Tuning a minibinder against a CRP/FNR family regulator

The starting design is a 63-residue minibinder that lays two helices against its target, a CRP/FNR family transcriptional regulator (anaerobic regulatory protein) from Anaerosphaera. Every structure and binding effect described here is computed, and none is measured.

Target sequence: MSKHLFPLNSFFPFWDKLSSNQQEILNSSISEKTFKKSTRLYSGDKECLGLILVRSGTIRAFIVSDSGREITLYRLLQGDICLFSAACIMNSIQFKINLEMEEDVETYILKPTPYEQLVAKSTLISNYTNEIMSSRFSEVMWTLEQILFKSMDSRIAQFLLEQSAMQDTDTLTLTHEQVAKNLGSAREVVTRLLKYFQEEKYVKLTRGKIELLNKRALNKLTE

Starting binder: MDIEEKMDKLDEEFEEVLKKTEENDQGLEIMKEYNKIFDRIIDFIIEVDDDEEEEDDKKKRKR

Co-folded model of the target and the binder:
Amino acid sequence: MSKHLFPLNSFFPFWDKLSSNQQEILNSSISEKTFKKSTRLYSGDKECLGLILVRSGTIRAFIVSDSGREITLYRLLQGDICLFSAACIMNSIQFKINLEMEEDVETYILKPTPYEQLVAKSTLISNYTNEIMSSRFSEVMWTLEQILFKSMDSRIAQFLLEQSAMQDTDTLTLTHEQVAKNLGSAREVVTRLLKYFQEEKYVKLTRGKIELLNKRALNKLTE
Amino acid sequence: MDIEEKMDKLDEEFEEVLKKTEENDQGLEIMKEYNKIFDRIIDFIIEVDDDEEEEDDKKKRKR
Repeated sequence: MSKHLFPLNSFFPFWDKLSSNQQEILNSSISEKTFKKSTRLYSGDKECLGLILVRSGTIRAFIVSDSGREITLYRLLQGDICLFSAACIMNSIQFKINLEMEEDVETYILKPTPYEQLVAKSTLISNYTNEIMSSRFSEVMWTLEQILFKSMDSRIAQFLLEQSAMQDTDTLTLTHEQVAKNLGSAREVVTRLLKYFQEEKYVKLTRGKIELLNKRALNKLTE
Repeated sequence: MDIEEKMDKLDEEFEEVLKKTEENDQGLEIMKEYNKIFDRIIDFIIEVDDDEEEEDDKKKRKR
């Protein structure tokens, strides 16, 4: 028996700045719950479970696309708090994600009503809750960028190969803005990916020119 | 609206909510702002992922 349990006060970096009353509200508002590996929860369920405070184990947060494919957004580890399981706190907010226990997970379940009252009355708790939200959205935004870059890298590679074949040259007179216009993309996205291609030695970028150095690698991206 | 315009708009809206978070606005109002953006980000992720899958299927059929 070597499992180290993460205590409640470790979830709140400002714990010692909370009043004794606020600490007591938090301590009296939790229950312990263990979830078995492979358990799935959906945050859109009508019943409000409460905030999930991960004491040990790993929870995968994901969404399901229209084709039924799972898209992982982020993972929750020891010390992380899941706000999305407490949708009842934010009645006008719909955080519809799936949670899957990737191993046995030990948690505190924090009652939403006491926590909502603390958020309303404590700047420390309110700011912390918003920081958790901001961090999760940054992770989701990163996932979107990864999906966009992967899709766009194939489109840029295909465009460059087509231009090379059409003009019978490996040195294309193209600006990053012209590439972006041809693909219906933002110039900044194209620039980021072309710089990545240059770092990988797929292309060489000079003023107004894109030289194809490794057409096999570019063709492999189009597959 | 094309994909890049949608991404630029999402970036602007996210940055604006982030500023409100730093300005220490009321917590529940900030959560409502995140909710408005969250649904749009998720819908966009699904849209992009489904378009990519459809494009791959078309490539397989041409071969």

The binder's first helix rests on a long target helix, with Met7 against target Met141 and Leu144, and Phe14 against target Phe137. Its second helix follows the same surface while reaching a neighbouring loop and strands, and its acidic far end meets target Arg69. Each design below mutates the parent, the best binder so far, and is compared with it.

Would you expect Leu28 to Lys and Ile30 to Val to destabilise the complex?

Prediction: Yes, the complex is likely destabilised. In the parent, Leu28 grazes target Glu116 and Ile30 rests on target Asn130, both from the second helix. Lysine offers a complementary charge and valine is a carbon shorter, but the mutant has no reliable pose to show what either does.

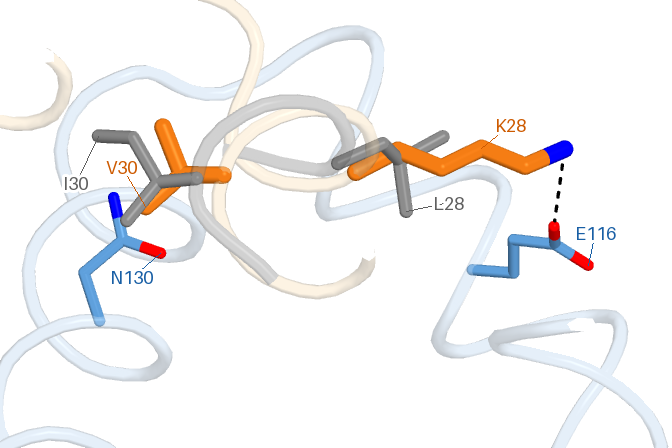
Leu28 to Lys and Ile30 to Val near target Glu116 and Asn130, with old side chains gray, new ones orange and target residues blue. Dashes in these pictures mark polar contacts in a single prediction; the text follows the consensus of the predictions, so the two can differ.

How do Leu28 to Arg and Ile45 to Leu alter the interaction?

Prediction: The interaction is diminished. Leu28 is peripheral, whereas Ile45 nestles among target Ile63, Ile71, Leu144 and Ile147. Leucine branches differently and may fit this greasy patch less well, though the mutant's placement is too uncertain to tell.

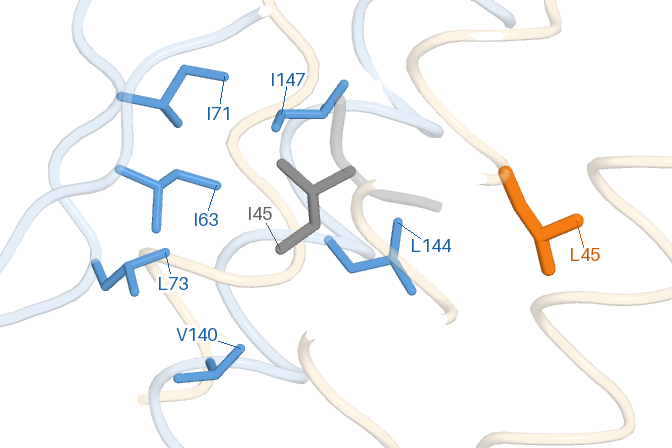
Ile45 to Leu, overlaid on the parent's pose, among target Ile63, Ile71, Leu144 and Ile147.

Is the effect of Phe14 to Leu, Gly27 to His and Asp39 to Asn on affinity positive, negative or null?

Prediction: Negative. Phe14 lies on target Phe137 and Ser138, while Gly27 only brushes target Ser126 and Asn130, and Asp39 target Gln94. Giving up an aromatic ring is a plausible cost, but no dependable pose confirms it.

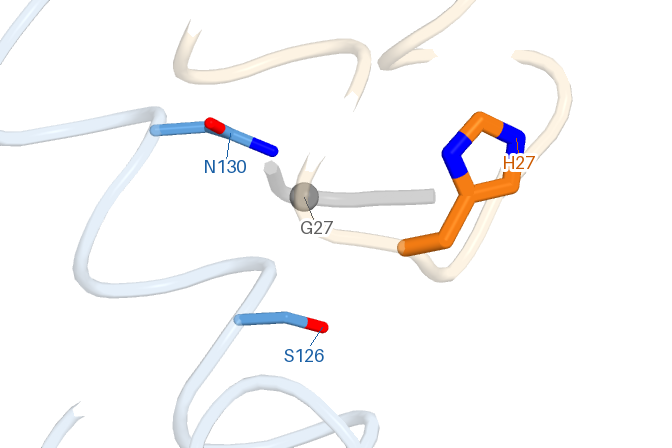
Gly27 to His beside target Ser126 and Asn130.

Would you expect Lys32 to Trp, Ile42 to Asp and Asp49 to Gln to destabilise the complex?

Prediction: Yes, stability likely falls. Lys32 hardly reaches target Ser92, but Ile42 sits on target Ile63 and Leu73, and Asp49 forms a salt bridge with target Arg69. The new pose is unresolved. Putting a charge against hydrophobic strands and neutralising a salt bridge could both hurt.

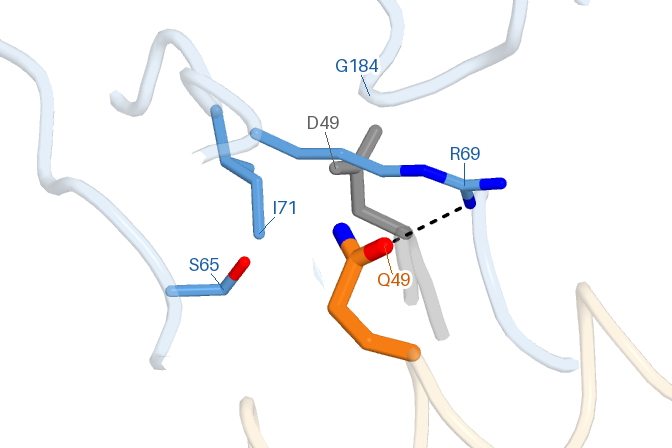
Asp49 to Gln near target Arg69 and Ile71.

How do Lys32 to Gly, Phe38 to Leu and Glu53 to Gln alter the interaction?

Prediction: They leave it about the same, and the parent stays. Phe38 sits among target Phe84, Phe95, Ile97 and Phe137, and Glu53 bonds to target Ser67 and Arg69. Leucine at least keeps position 38 hydrophobic, but with no trustworthy pose, the contacts cannot explain the tie.

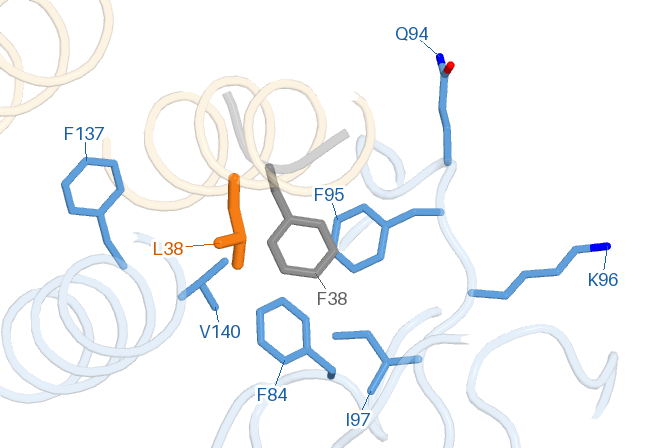
Phe38 to Leu among target Phe84, Phe95, Ile97 and Phe137.

Is the effect of Leu10 to Met, Ile30 to Val and Phe38 to Arg positive, negative or null?

Prediction: Negative. Leu10, on the first helix, skims target Met141 and Leu144, and Ile30 meets target Asn130. The most drastic change puts a charge into the aromatic cluster around Phe38. That is a reasonable suspect, although the mutant cannot be placed with confidence.

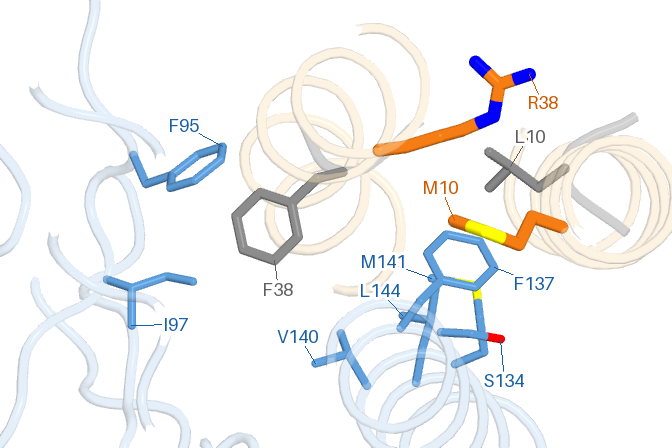
Phe38 to Arg and Leu10 to Met near target Phe95, Phe137, Met141 and Leu144.

Would you expect Leu18 to Ile, Ile41 to Gln and Glu53 to Val to destabilise the complex?

Prediction: Yes, the complex is likely less stable. Leu18 has only a glancing contact with target Ser134, while Ile41 leans on target Met141. A polar amide may suit that oily surface poorly, and valine cannot make Glu53's polar bonds. No clear pose separates these effects.

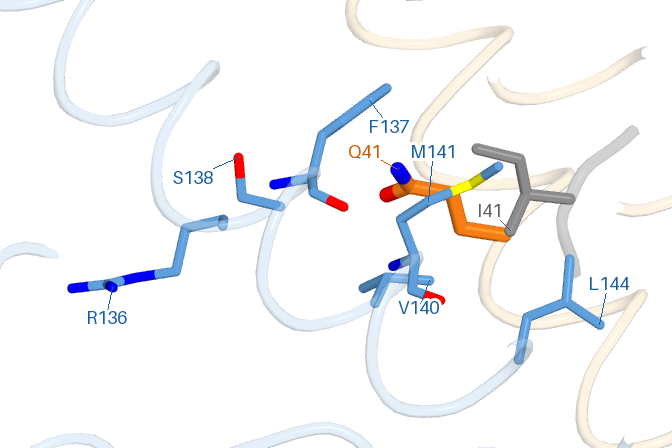
Ile41 to Gln, overlaid on the parent's pose, near target Phe137, Val140, Met141 and Leu144.

How do Asp2 to Gln, Asp39 to Lys and Glu53 to Gly alter the interaction?

Prediction: The interaction is weakened. Asp2 has no lasting target contact, Asp39 lies at the edge of target Gln94, and Glu53 pairs with target Arg69. Three acids disappear and glycine may loosen the second helix, but the pose is uncertain and the cause stays open.

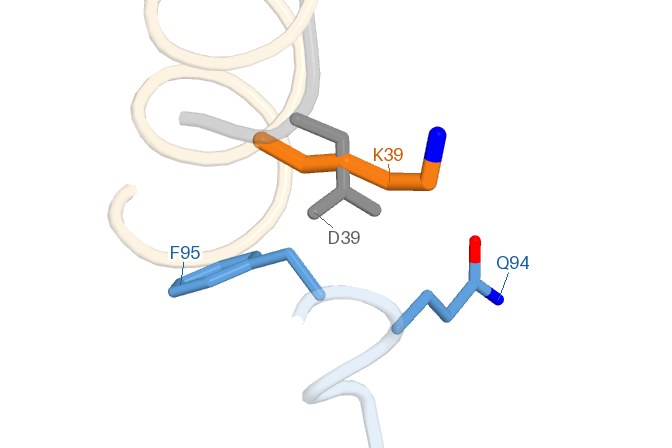
Asp39 to Lys beside target Gln94 and Phe95.

Is the effect of Leu18 to Ala, Asn24 to Leu and Ile46 to Met positive, negative or null?

Prediction: Negative. Leu18 and Asn24, the latter in the loop between the helices, just reach target Ser134 and Asn127 respectively. Ile46 sits against target Ile63 and Ser65. A smaller residue at 18 or a floppier one at 46 might weaken packing, though there is no firm pose to check.

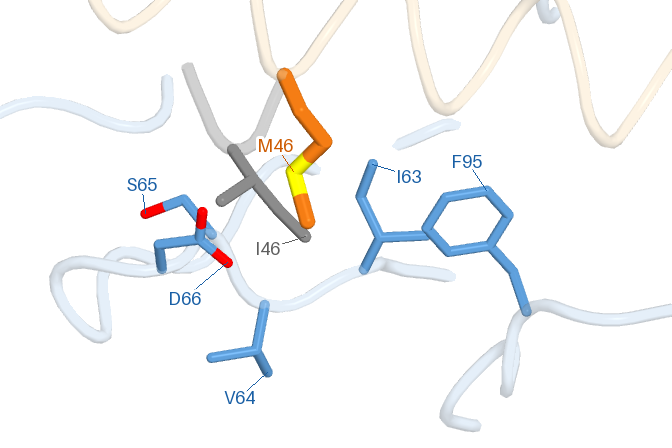
Ile46 to Met near target Ile63 and Ser65.

Would you expect Gly27 to Pro, Ile37 to Ala and Glu53 to Trp to destabilise the complex?

Prediction: No, the complex is likely stabilised, and this design becomes the parent. Pro27 rests on target Ser126, which glycine only brushed, and Ala37 settles against target Phe137, which isoleucine scarcely met. Proline may stiffen the start of the second helix, and alanine may let it sit closer. Trp53 gives up the bonds to target Ser67 and Arg69 without finding a steady partner, so those bonds look dispensable. No single mutation can take the credit.

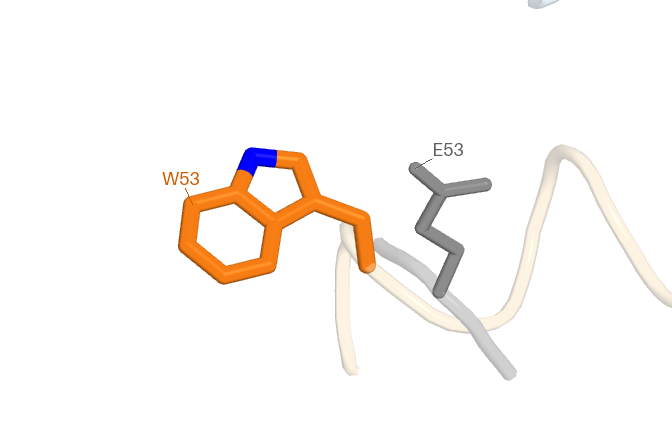
Glu53 to Trp, with the old binder overlaid on the new pose and no target residue close enough to draw.

How do Leu28 to Phe, Ala37 to Gly and Asp39 to Glu alter the interaction?

Prediction: The interaction is diminished. Phe28 extends beyond target Glu116 to Val119 and Ala120, but Gly37 nearly loses target Phe137. In this parent, Asp39 hydrogen-bonds to the backbone of target Gln94 and Phe95, and the longer glutamate keeps only the Gln94 bond. Binder Met7 also loses much of its packing. The extra contact at the rim apparently cannot offset these losses.

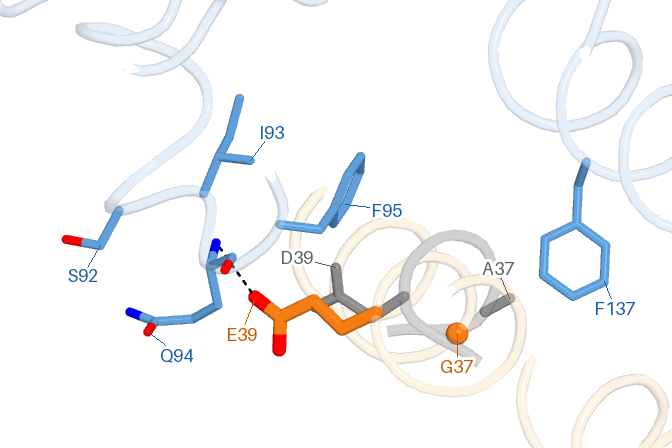
Asp39 to Glu and Ala37 to Gly near target Gln94, Phe95 and Phe137.

Is the effect of Leu10 to Trp and Leu28 to Arg positive, negative or null?

Prediction: Roughly null, so the parent stays. Position 10 trades target Met141 for Phe137 and Leu144, while Arg28 leaves target Glu116 and just grazes Ala120. Other contacts come and go, which looks like a reshuffle without net gain.

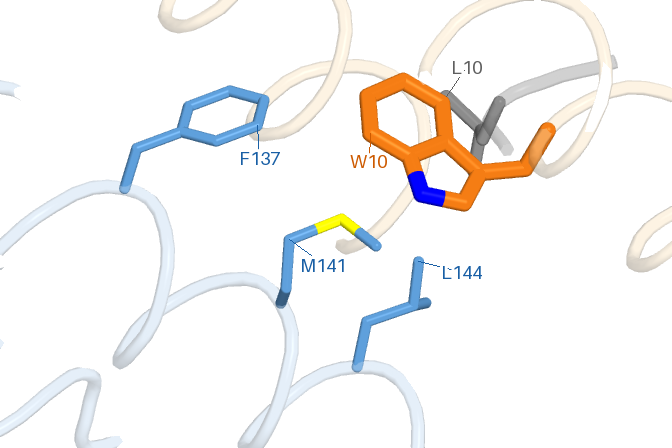
Leu10 to Trp, with the old binder overlaid on the new pose, near target Phe137, Met141 and Leu144.

Would you expect Met7 to Tyr, Phe38 to Met and Ile45 to Val to destabilise the complex?

Prediction: Yes, the complex is likely destabilised. Tyr7 keeps most of methionine's partners, and Val45 holds target Ile71 and Leu144 while adding Ile63. Met38, however, keeps target Arg136 and Phe137 and gains Val140 but loses Phe84, Phe95 and Met133. Binder Ile41 also slips off target Val140 and Leu144. Thinner packing in the centre may be the cost.

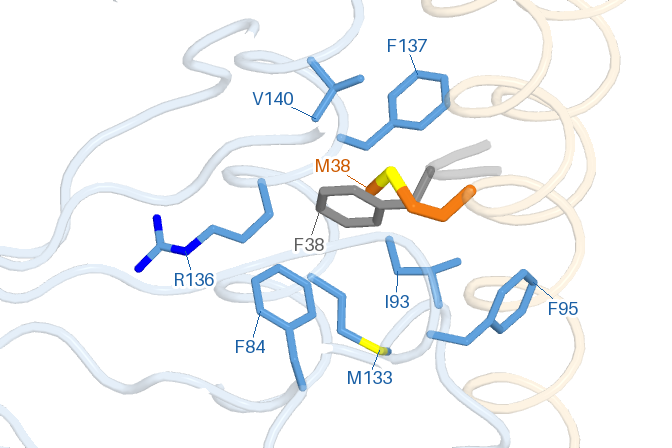
Phe38 to Met among target Phe84, Phe95, Met133, Arg136 and Phe137.

How do Met7 to Tyr and Asn35 to Gln alter the interaction?

Prediction: The interaction is enhanced, and both mutations carry forward. Tyr7 covers target Met141, Leu144, Glu145 and Leu148, as methionine did. Asn35 bonded to target Ser92 and touched Ile93, whereas Gln35 bonds to the backbone of target Asn91 and Ser92 and also reaches Met90. Its extra length seems to suit this loop, though it is not tested alone. Tyr7 appears here too, which suggests the previous design's loss came from position 38 or 45.

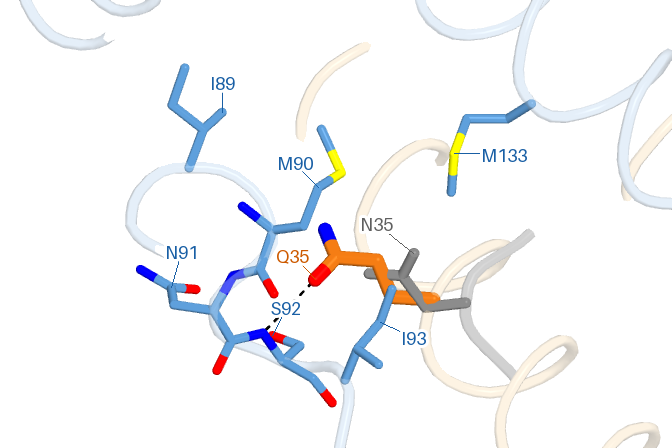
Asn35 to Gln beside target Met90, Asn91, Ser92 and Ile93.

Is the effect of Met31 to Leu, Asp49 to His and Asp50 to Glu positive, negative or null?

Prediction: Negative. Leu31 keeps target Met90 and Thr129 but swaps Val119 for Met133. His49 touches target Arg69 and Ile71 and bonds to the backbone of target Gly184, but loses the Arg69 salt bridge. Glu50 replaces an awkward approach to target Asp66 with hydrogen bonds to target Ser65 and Ser67. The lost bridge may outweigh these new bonds, as may a new like-charge encounter between binder Arg63 and target Arg192.

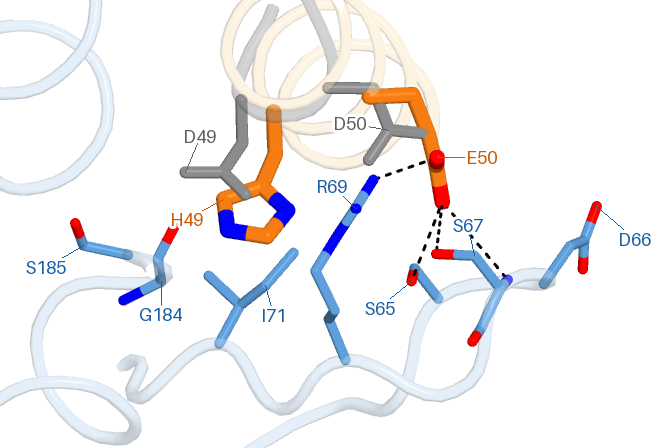
Asp49 to His and Asp50 to Glu near target Ser65, Ser67, Arg69 and Gly184.

Would you expect Phe44 to Leu, Val48 to Ala and Lys62 to Asn to destabilise the complex?

Prediction: No, the complex is likely stabilised, making this the new parent. Leu44 still meets target Leu144, and Ala48 still meets target Ile147 and Leu148. Position 62, in the tail, has no stable contact before or after. Smaller side chains may let the helices fit more snugly, but the largely unchanged contacts do not explain the gain.

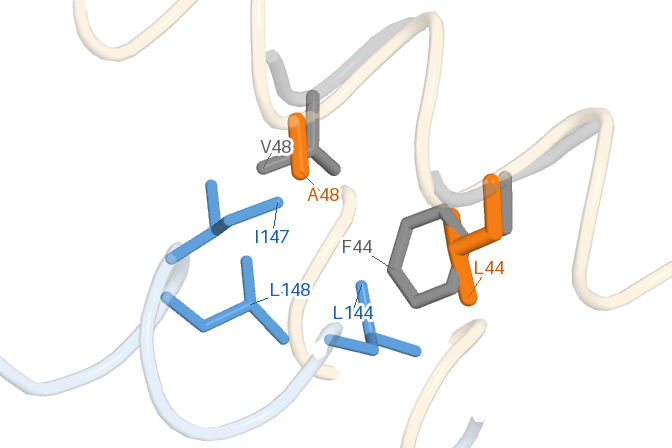
Val48 to Ala and Phe44 to Leu against target Leu144, Ile147 and Leu148.

How do Ile41 to Leu and Glu52 to Leu alter the interaction?

Prediction: They leave it essentially unaltered, and neither is kept. Leu41 touches target Phe137, Val140, Met141 and Leu144, just as isoleucine does. Leu52 gives up a salt bridge with target Arg155 and only skims target Ile147 and Lys150. That bridge may matter little, unless the change at 41 compensates.

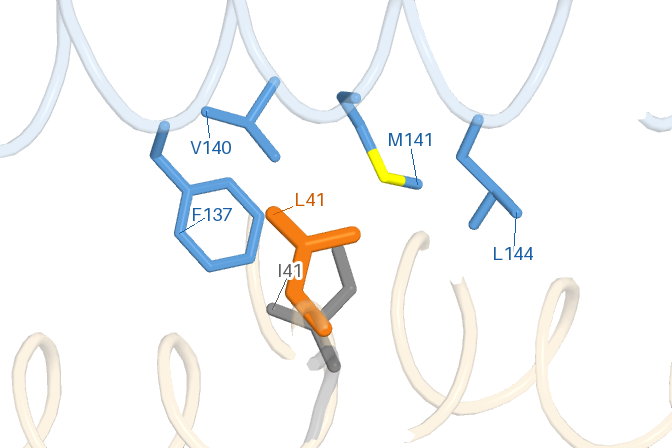
Ile41 to Leu among target Phe137, Val140, Met141 and Leu144.

The best design overall carries Tyr7, Pro27, Gln35, Ala37, Leu44, Ala48, Trp53 and Asn62, and is predicted to bind far better than the start. In its confidently modelled interface, Tyr7 also hydrogen-bonds to target Glu145, and Trp53 now lies against target Arg69, Ser185, Ala186 and Val189.

Final binder: MDIEEKYDKLDEEFEEVLKKTEENDQPLEIMKEYQKAFDRIIDLIIEADDDEWEEDDKKKRNR

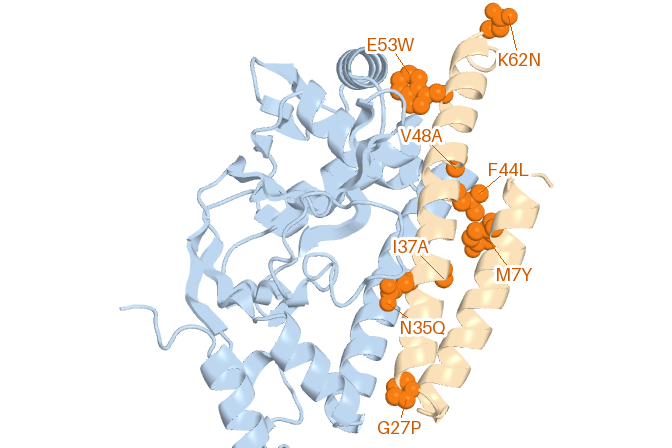
The whole final complex, with the target pale blue, the binder pale orange and side chains that differ from the start as orange spheres.

So what does this target want? The predictions favor a hydrophobic face along the target helix from Met133 to Phe149 and the adjoining strands. Binder Phe38 fills the aromatic cluster of target Phe84, Phe95 and Phe137, with isoleucine or leucine at 41 and isoleucines at 42, 45 and 46. Tyr7 and Phe14 add rings from the first helix. More bulk is not always preferred, since the best design has alanine at 37 and 48, leucine at 44 and proline at 27.

Around that core, the predictions favor binder Gln35 and Asp39 bonding to the backbone of the target loop from Asn91 to Phe95, and Asp49 pairing with target Arg69. The acids at 52 and 53 appear more expendable. They disfavor designs with charged or polar residues at 38, 41 or 42, glycine at 37, or replacements at 39, 45 or 49. Because every mutation comes with others, these preferences are inferences from combinations.